Student: The target is a HEAT repeat domain-containing protein from Heteroscleromorpha.

Target sequence: MCDETISEYIERTYDPSPLRRRRALKELCPCHVRQDIPQIWQRIFQMLGDESGIVRDQALHALGDGSPSHMEAEIVEAAERLYNDPHPDVKKKARRMMNSYRKTGKWNVL

Starting minibinder: GLDRELDRVLDALDRVSDEIERAAAERGEPVGQLDPEEVRRLFERVARRFPRRAFRAARRRLRADGIDLRILERAAAR

Modelled complex:
Amino acid sequence: MCDETISEYIERTYDPSPLRRRRALKELCPCHVRQDIPQIWQRIFQMLGDESGIVRDQALHALGDGSPSHMEAEIVEAAERLYNDPHPDVKKKARRMMNSYRKTGKWNVL
Amino acid sequence: GLDRELDRVLDALDRVSDEIERAAAERGEPVGQLDPEEVRRLFERVARRFPRRAFRAARRRLRADGIDLRILERAAAR
């Protein structure tokens, strides 16, 4: 199942294919690395700037799905940057996160 | 909902694309030289498993990134 190192998973996120970068992102955050590894979150934040909308969408989903609470400021800032993203799914997710955050203080609504 | 179905279609298309690229690499051929019938069967399996609206939504997202599934759909239609 997960027979590879964190570095190997991160390397896959640099693939020239946006479909493969999206899949690598899903594999990079197996939702089960409980130790809050900064390298993983740093890469996910970088991928919010990916040229491909489906990759940015998956990165935003990963932040909304399991990001640590101590990263609240970074997550809110990222959602604000993506508020008017040209990709319709990214824009919708970012707006949903911001709307929930303003009303309830919660951003994990994706 | 449509968001979950879209996600599953993208996953399935990624796997088919990976299978096609592996087959081409094993034969030393470009992807465009593979047997159109083999390619068609792979895509038919995906198309039969998902609602048509979800497949179209996935195609629109990939088109925005410069990936044009029409080449693969045309191969499947032959």

Tutor: Every structure and outcome here is a computed prediction, and none is a laboratory measurement.

Student: The first round is D14V. In the binder's first helix, D14 rests against the target's L19 and R23 and forms a salt bridge with R23. What happens?

Tutor: Computed binding goes down, so the start remains the working design. The variant has no reliable placement on the target, which leaves its contacts unknown. Valine might suit L19, but a wholly nonpolar side chain may sit poorly beside the charged R23.

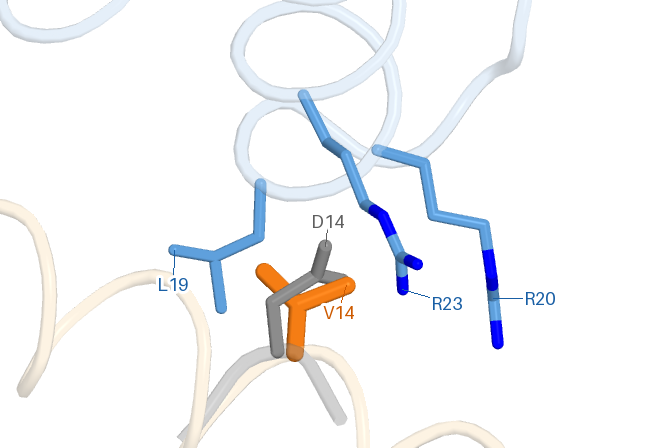
Binder substitution D14V near target L19, R20 and R23, with the old side chain gray, the new one orange and target residues blue. Throughout, dashed lines are the polar contacts of just the one model drawn; the text counts only contacts that most of the models share.

Student: What about D14V/D18Y/E21W? Further along that helix, D18 and E21 each pair with the target's R20.

Tutor: Computed binding goes down sharply, and no dependable pose emerges. Stripping acids from the helix that faces R20 and R23 probably costs charge complementarity, though the added bulk could also matter. We can't divide the blame between D18Y and E21W.

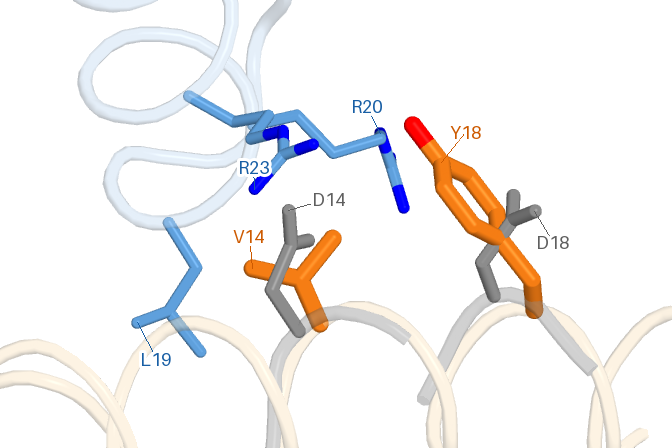
D14V and D18Y on the binder, with target L19, R20 and R23.

Student: Next is D65I, in the binder's third helix. D65 lies against the target's S52 and hydrogen-bonds to it and to the backbone of G53.

Tutor: With isoleucine, computed binding goes down and the docking becomes uncertain. A hydrocarbon side chain cannot accept hydrogen bonds, so it would likely leave those polar target groups without a partner.

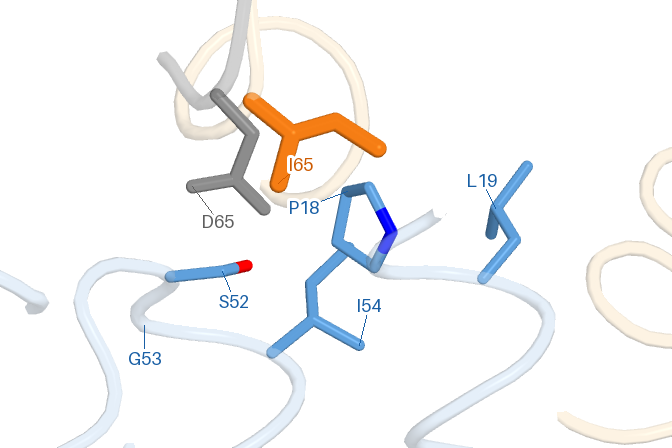
Binder D65I beside target P18, L19, S52, G53 and I54.

Student: And D3E/L62R/D65T? Besides D65 with its hydrogen bonds, this changes D3, which pairs with the target's K92, and L62, which touches the target's L19.

Tutor: Computed binding goes down a long way, with no trustworthy pose to inspect. Arginine brings positive charge toward an already basic surface, and threonine may not reproduce aspartate's bonds. Both are plausible causes, but no substitution is tested alone here.

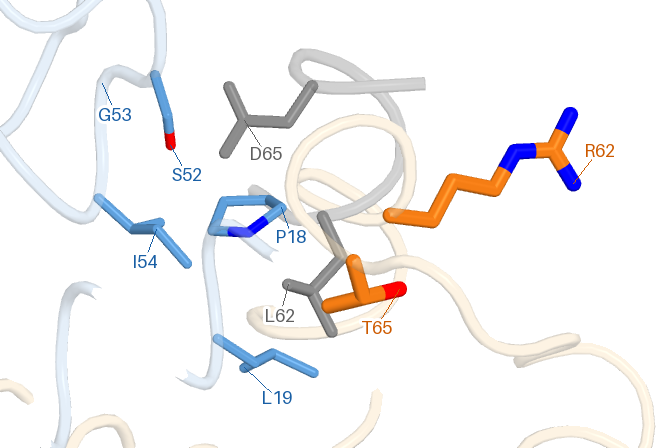
Binder D65T and L62R, overlaid on the earlier design's pose, with target P18, L19, S52, G53 and I54.

Student: I67 sits in a binder loop, against the target's P18. How does I67T fare?

Tutor: It makes computed binding go down, and the binder's position is unresolved. Proline's ring offers a nonpolar surface, which the smaller, more polar threonine presumably covers less well.

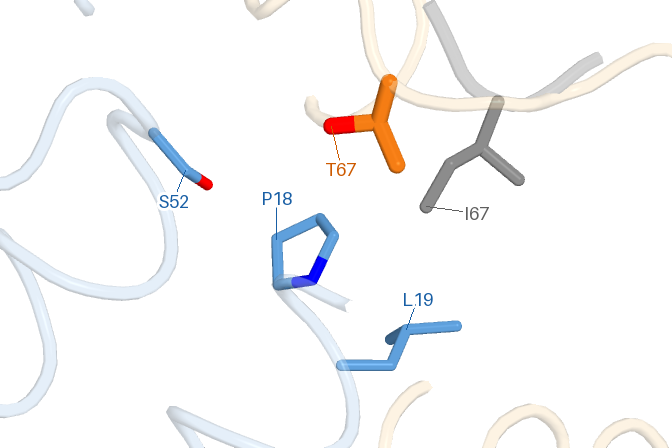
Binder I67T with target P18, L19 and S52.

Student: D11, in the first helix, forms salt bridges with the target's R22 and K26. What does D11E do?

Tutor: Computed binding goes down even though the charge is kept. Without a reliable pose I can only infer why: glutamate's extra methylene may carry the carboxylate past the spot where it meets both partners.

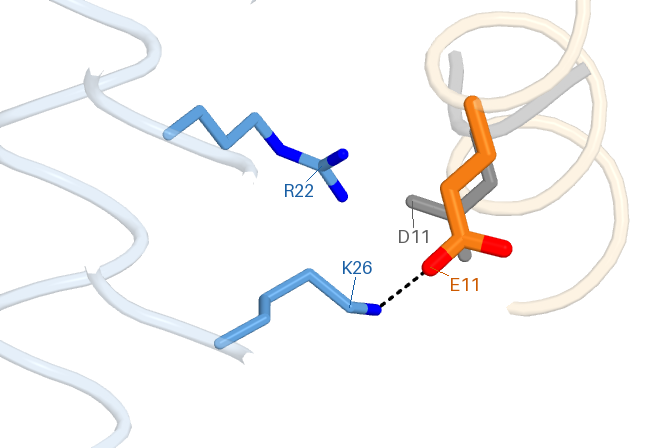
Binder D11E facing target R22 and K26.

Student: Then D11N, replacing the same partner of R22 and K26 with an amide?

Tutor: Here too computed binding goes down and the pose is uncertain. Asparagine has about the same size but no charge. Together, these rounds suggest that position 11 needs both aspartate's charge and its short reach.

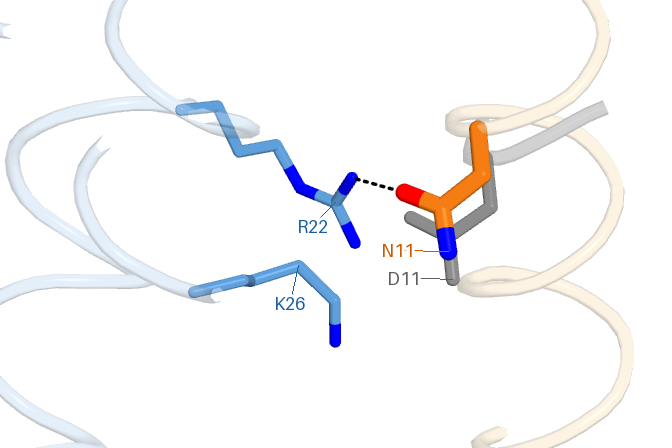
Binder D11N facing target R22 and K26.

Student: Now D7E/D18A/D65R. D7 pairs with the target's R22 and K26 and also has a backbone hydrogen bond with R22. D18 pairs with R20, and D65 bonds to S52 and G53.

Tutor: Computed binding goes down steeply, and the variant finds no convincing placement. One acid is lengthened, another removed and another replaced by a base. A less negative binder probably suits this basic face poorly, but the individual effects can't be separated.

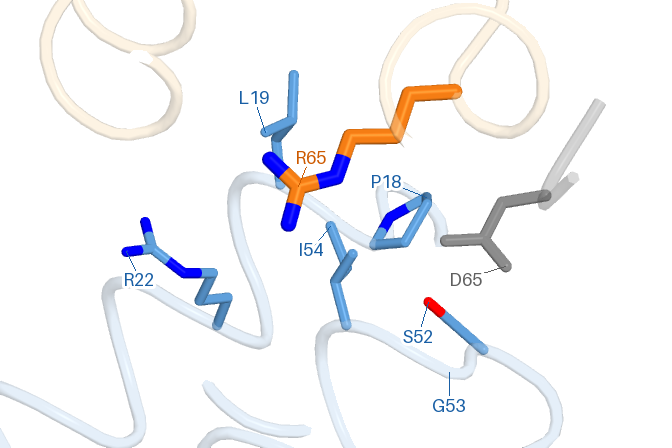
Binder D65R, overlaid on the earlier design's pose, with target P18, L19, R22, S52, G53 and I54.

Student: A64, in the third helix, has no consistent contact with the target. What comes of A64I?

Tutor: Computed binding goes up, and this variant becomes the working design. I64 just grazes the target's P88. The larger side chain may extend the nonpolar edge of the interface while sparing the polar bonds nearby, although so light a touch may not be the whole explanation.

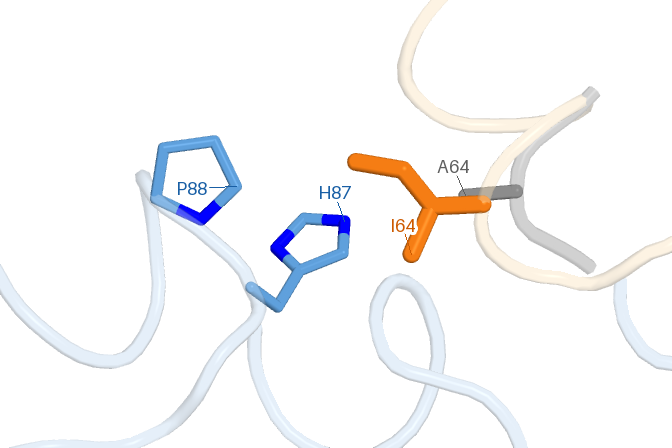
Binder A64I near target H87 and P88.

Student: L42, in the binder's second helix, also lacks a regular target contact. What about L42I?

Tutor: Computed binding goes down relative to the A64I design. I42 stays clear of the target too, so contacts don't explain it. Isoleucine branches closer to the backbone and might disturb the binder's own helix or packing.

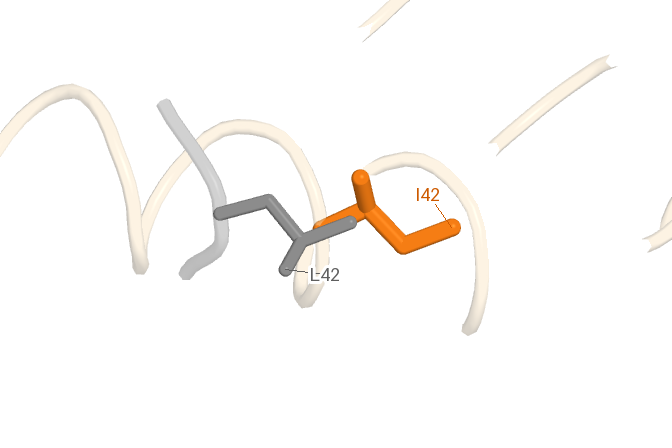
Binder L42I, with no target residue close enough to draw.

Student: E21Y replaces a first-helix glutamate that forms a salt bridge with the target's R20. The result?

Tutor: Down goes computed binding, and the pose is no longer dependable. An aromatic ring can stack against arginine, but here that seems a poor exchange for a negative charge.

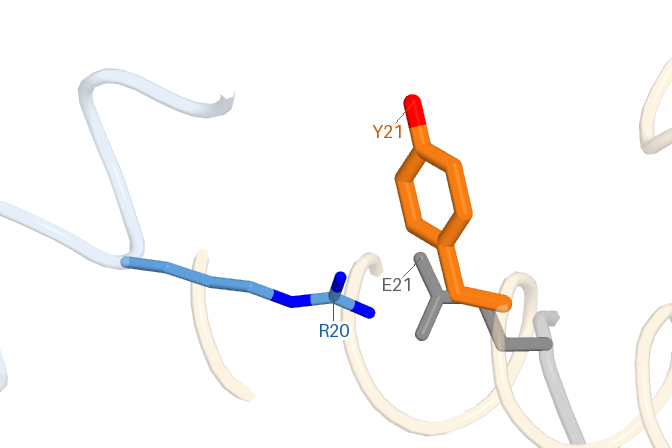
Binder E21Y beside target R20.

Student: Back at position 14, the aspartate still touches the target's L19 and pairs with R23. How does D14T do?

Tutor: Computed binding goes up, so T14 joins I64 in the working design. Threonine nestles against L19, R20 and R23, without the salt bridge. Elsewhere, the binder's S17 gains a hydrogen bond to R20, while its D3 loses the bridge to K92.

Student: Valine has nearly the same shape. Why the difference?

Tutor: Threonine has a hydroxyl in place of one methyl. The site may welcome compact packing provided some polarity remains beside the arginines, so the charge itself appears dispensable. The comparison is imperfect, because valine was tried without I64.

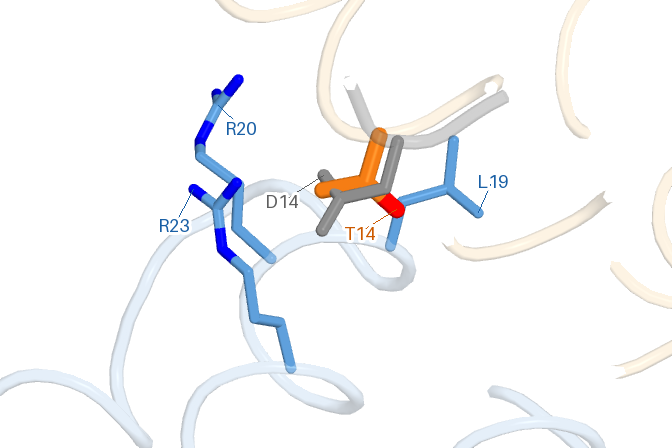
Binder D14T among target L19, R20 and R23.

Student: Next, D65Q, at the aspartate that hydrogen-bonds to the target's S52 and G53 backbone.

Tutor: Computed binding goes down. Q65 keeps the bond to G53 and touches S52, G53 and H87, but the hydrogen bond to S52 disappears, as does the contact between the binder's R61 and the target's H87. The longer side chain may crowd its neighbor. Given the earlier variants, a short acid seems to fit this spot best.

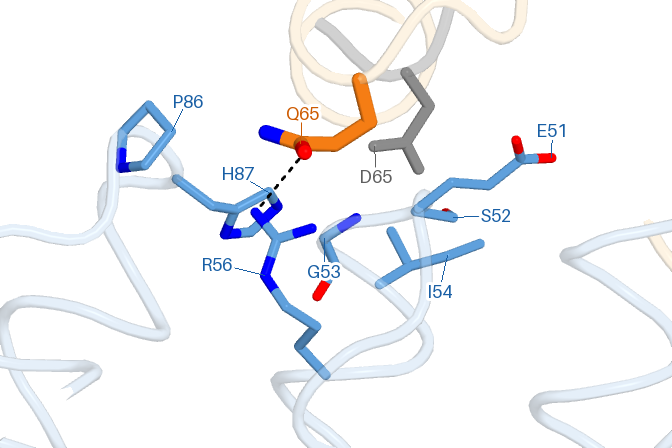
Binder D65Q with target E51, S52, G53, I54, R56, P86 and H87.

Student: What about S17E/P30T/F55V? The binder's S17 hydrogen-bonds to the target's R20. P30, in a loop, and F55, in the third helix, make no lasting target contact.

Tutor: Together they make computed binding go up, and all three enter the working design. E17 lies along R20 and hydrogen-bonds to the target's own S17, while the binder's L62 loses touch with L19. T30 and V55 remain off the interface. Another acid near R20 is a plausible help, but the other substitutions could act through the binder's fold, so none gets sole credit.

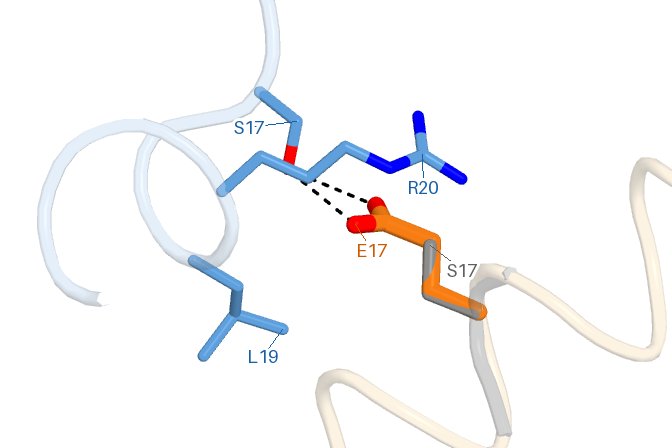
Binder S17E with the target's S17, L19 and R20.

Student: And E17A, removing the glutamate that meets the target's S17 and R20?

Tutor: Compared with that new working design, computed binding goes down. A17 has only a backbone hydrogen bond with R20, and L62 returning to L19 does not make up the difference. This suggests that glutamate's reach and polar tip contribute, though it doesn't tell us what P30T and F55V do.

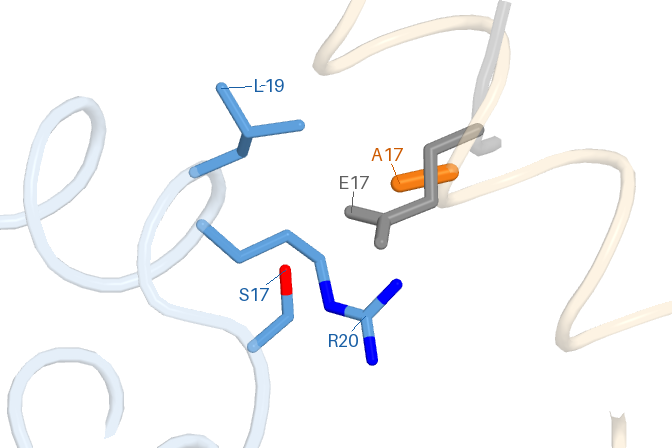
Binder E17A with the target's S17, L19 and R20.

Student: Then D3E/I67L/R70S. D3 now only brushes the target's K92, I67 rests on P18, and R70, in the binder's fourth helix, has no steady partner on the target.

Tutor: Computed binding is essentially unchanged, and the working design stays. E3 forms a salt bridge with the target's K93, L67 still covers P18, and S70 makes no regular contact. A new salt bridge need not bring a net gain, perhaps because it lies at the solvent-exposed rim, or because the substitutions offset each other.

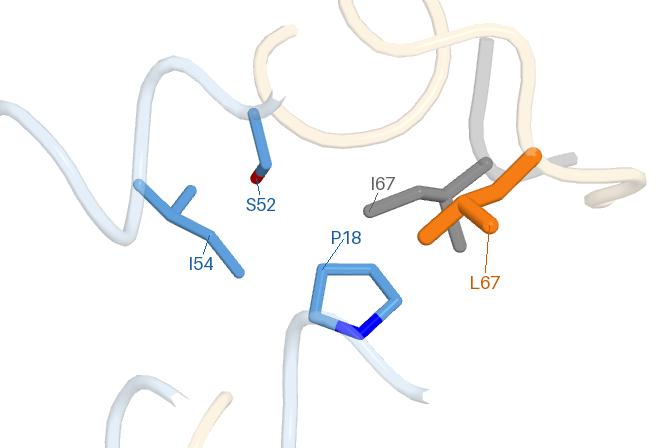
Binder I67L, from the combined variant, with target P18, S52 and I54.

Student: What does I67L do alone, in place of the isoleucine against P18?

Tutor: Computed binding holds about level, so I67 is retained. Leucine keeps the P18 contact. Set beside threonine, this suggests that nonpolar bulk matters more here than exact branching. It also implies that D3E and R70S together added little.

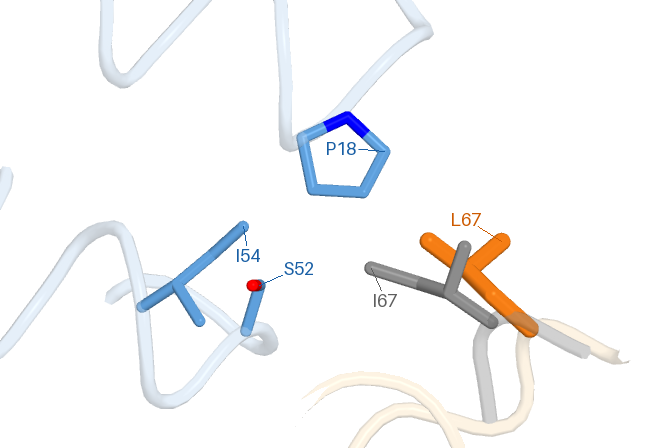
Binder I67L alone, with target P18, S52 and I54.

Student: Which design comes out best overall?

Tutor: The one carrying D14T/S17E/P30T/F55V/A64I. Its computed binding goes up greatly from the start, and its interface is predicted with confidence.

Final sequence: GLDRELDRVLDALTRVEDEIERAAAERGETVGQLDPEEVRRLFERVARRFPRRAVRAARRRLRIDGIDLRILERAAAR

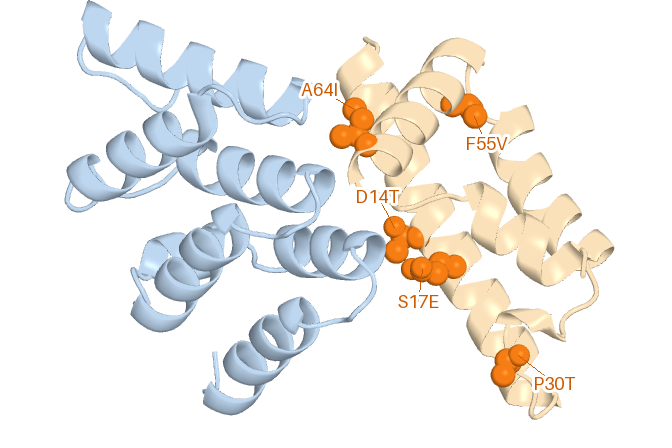
The whole final complex, with the target pale blue, the binder pale orange and side chains that differ from the start as orange spheres.

Student: So what does this target want from a binder?

Tutor: The predictions favor an acidic first helix facing the target's basic residues. Binder D7 and D11 pair with R22 and K26, with aspartate preferred at 11, and L10 leans on R22. D18 pairs with R20 and R23, and E21 with R20. Between them, a compact, partly polar threonine at 14 fits against L19, R20 and R23, and glutamate at 17 reaches the target's S17 and R20.

On the third helix, they favor aspartate at 65, bonding to S52 and the backbone of G53 and I54. Binder R61 pairs with D89 and lies against I54 and H87, though it was never varied. Nonpolar bulk suits the target's prolines: isoleucine at 64 for P88, and isoleucine or leucine at 67 for P18.

The predictions argue against lengthening or neutralizing D11, replacing D65, trading E21 for tyrosine, putting valine at 14, or shrinking the side chains at 17 and 67. Even a conservative change away from the interface, such as L42I, can lower computed binding.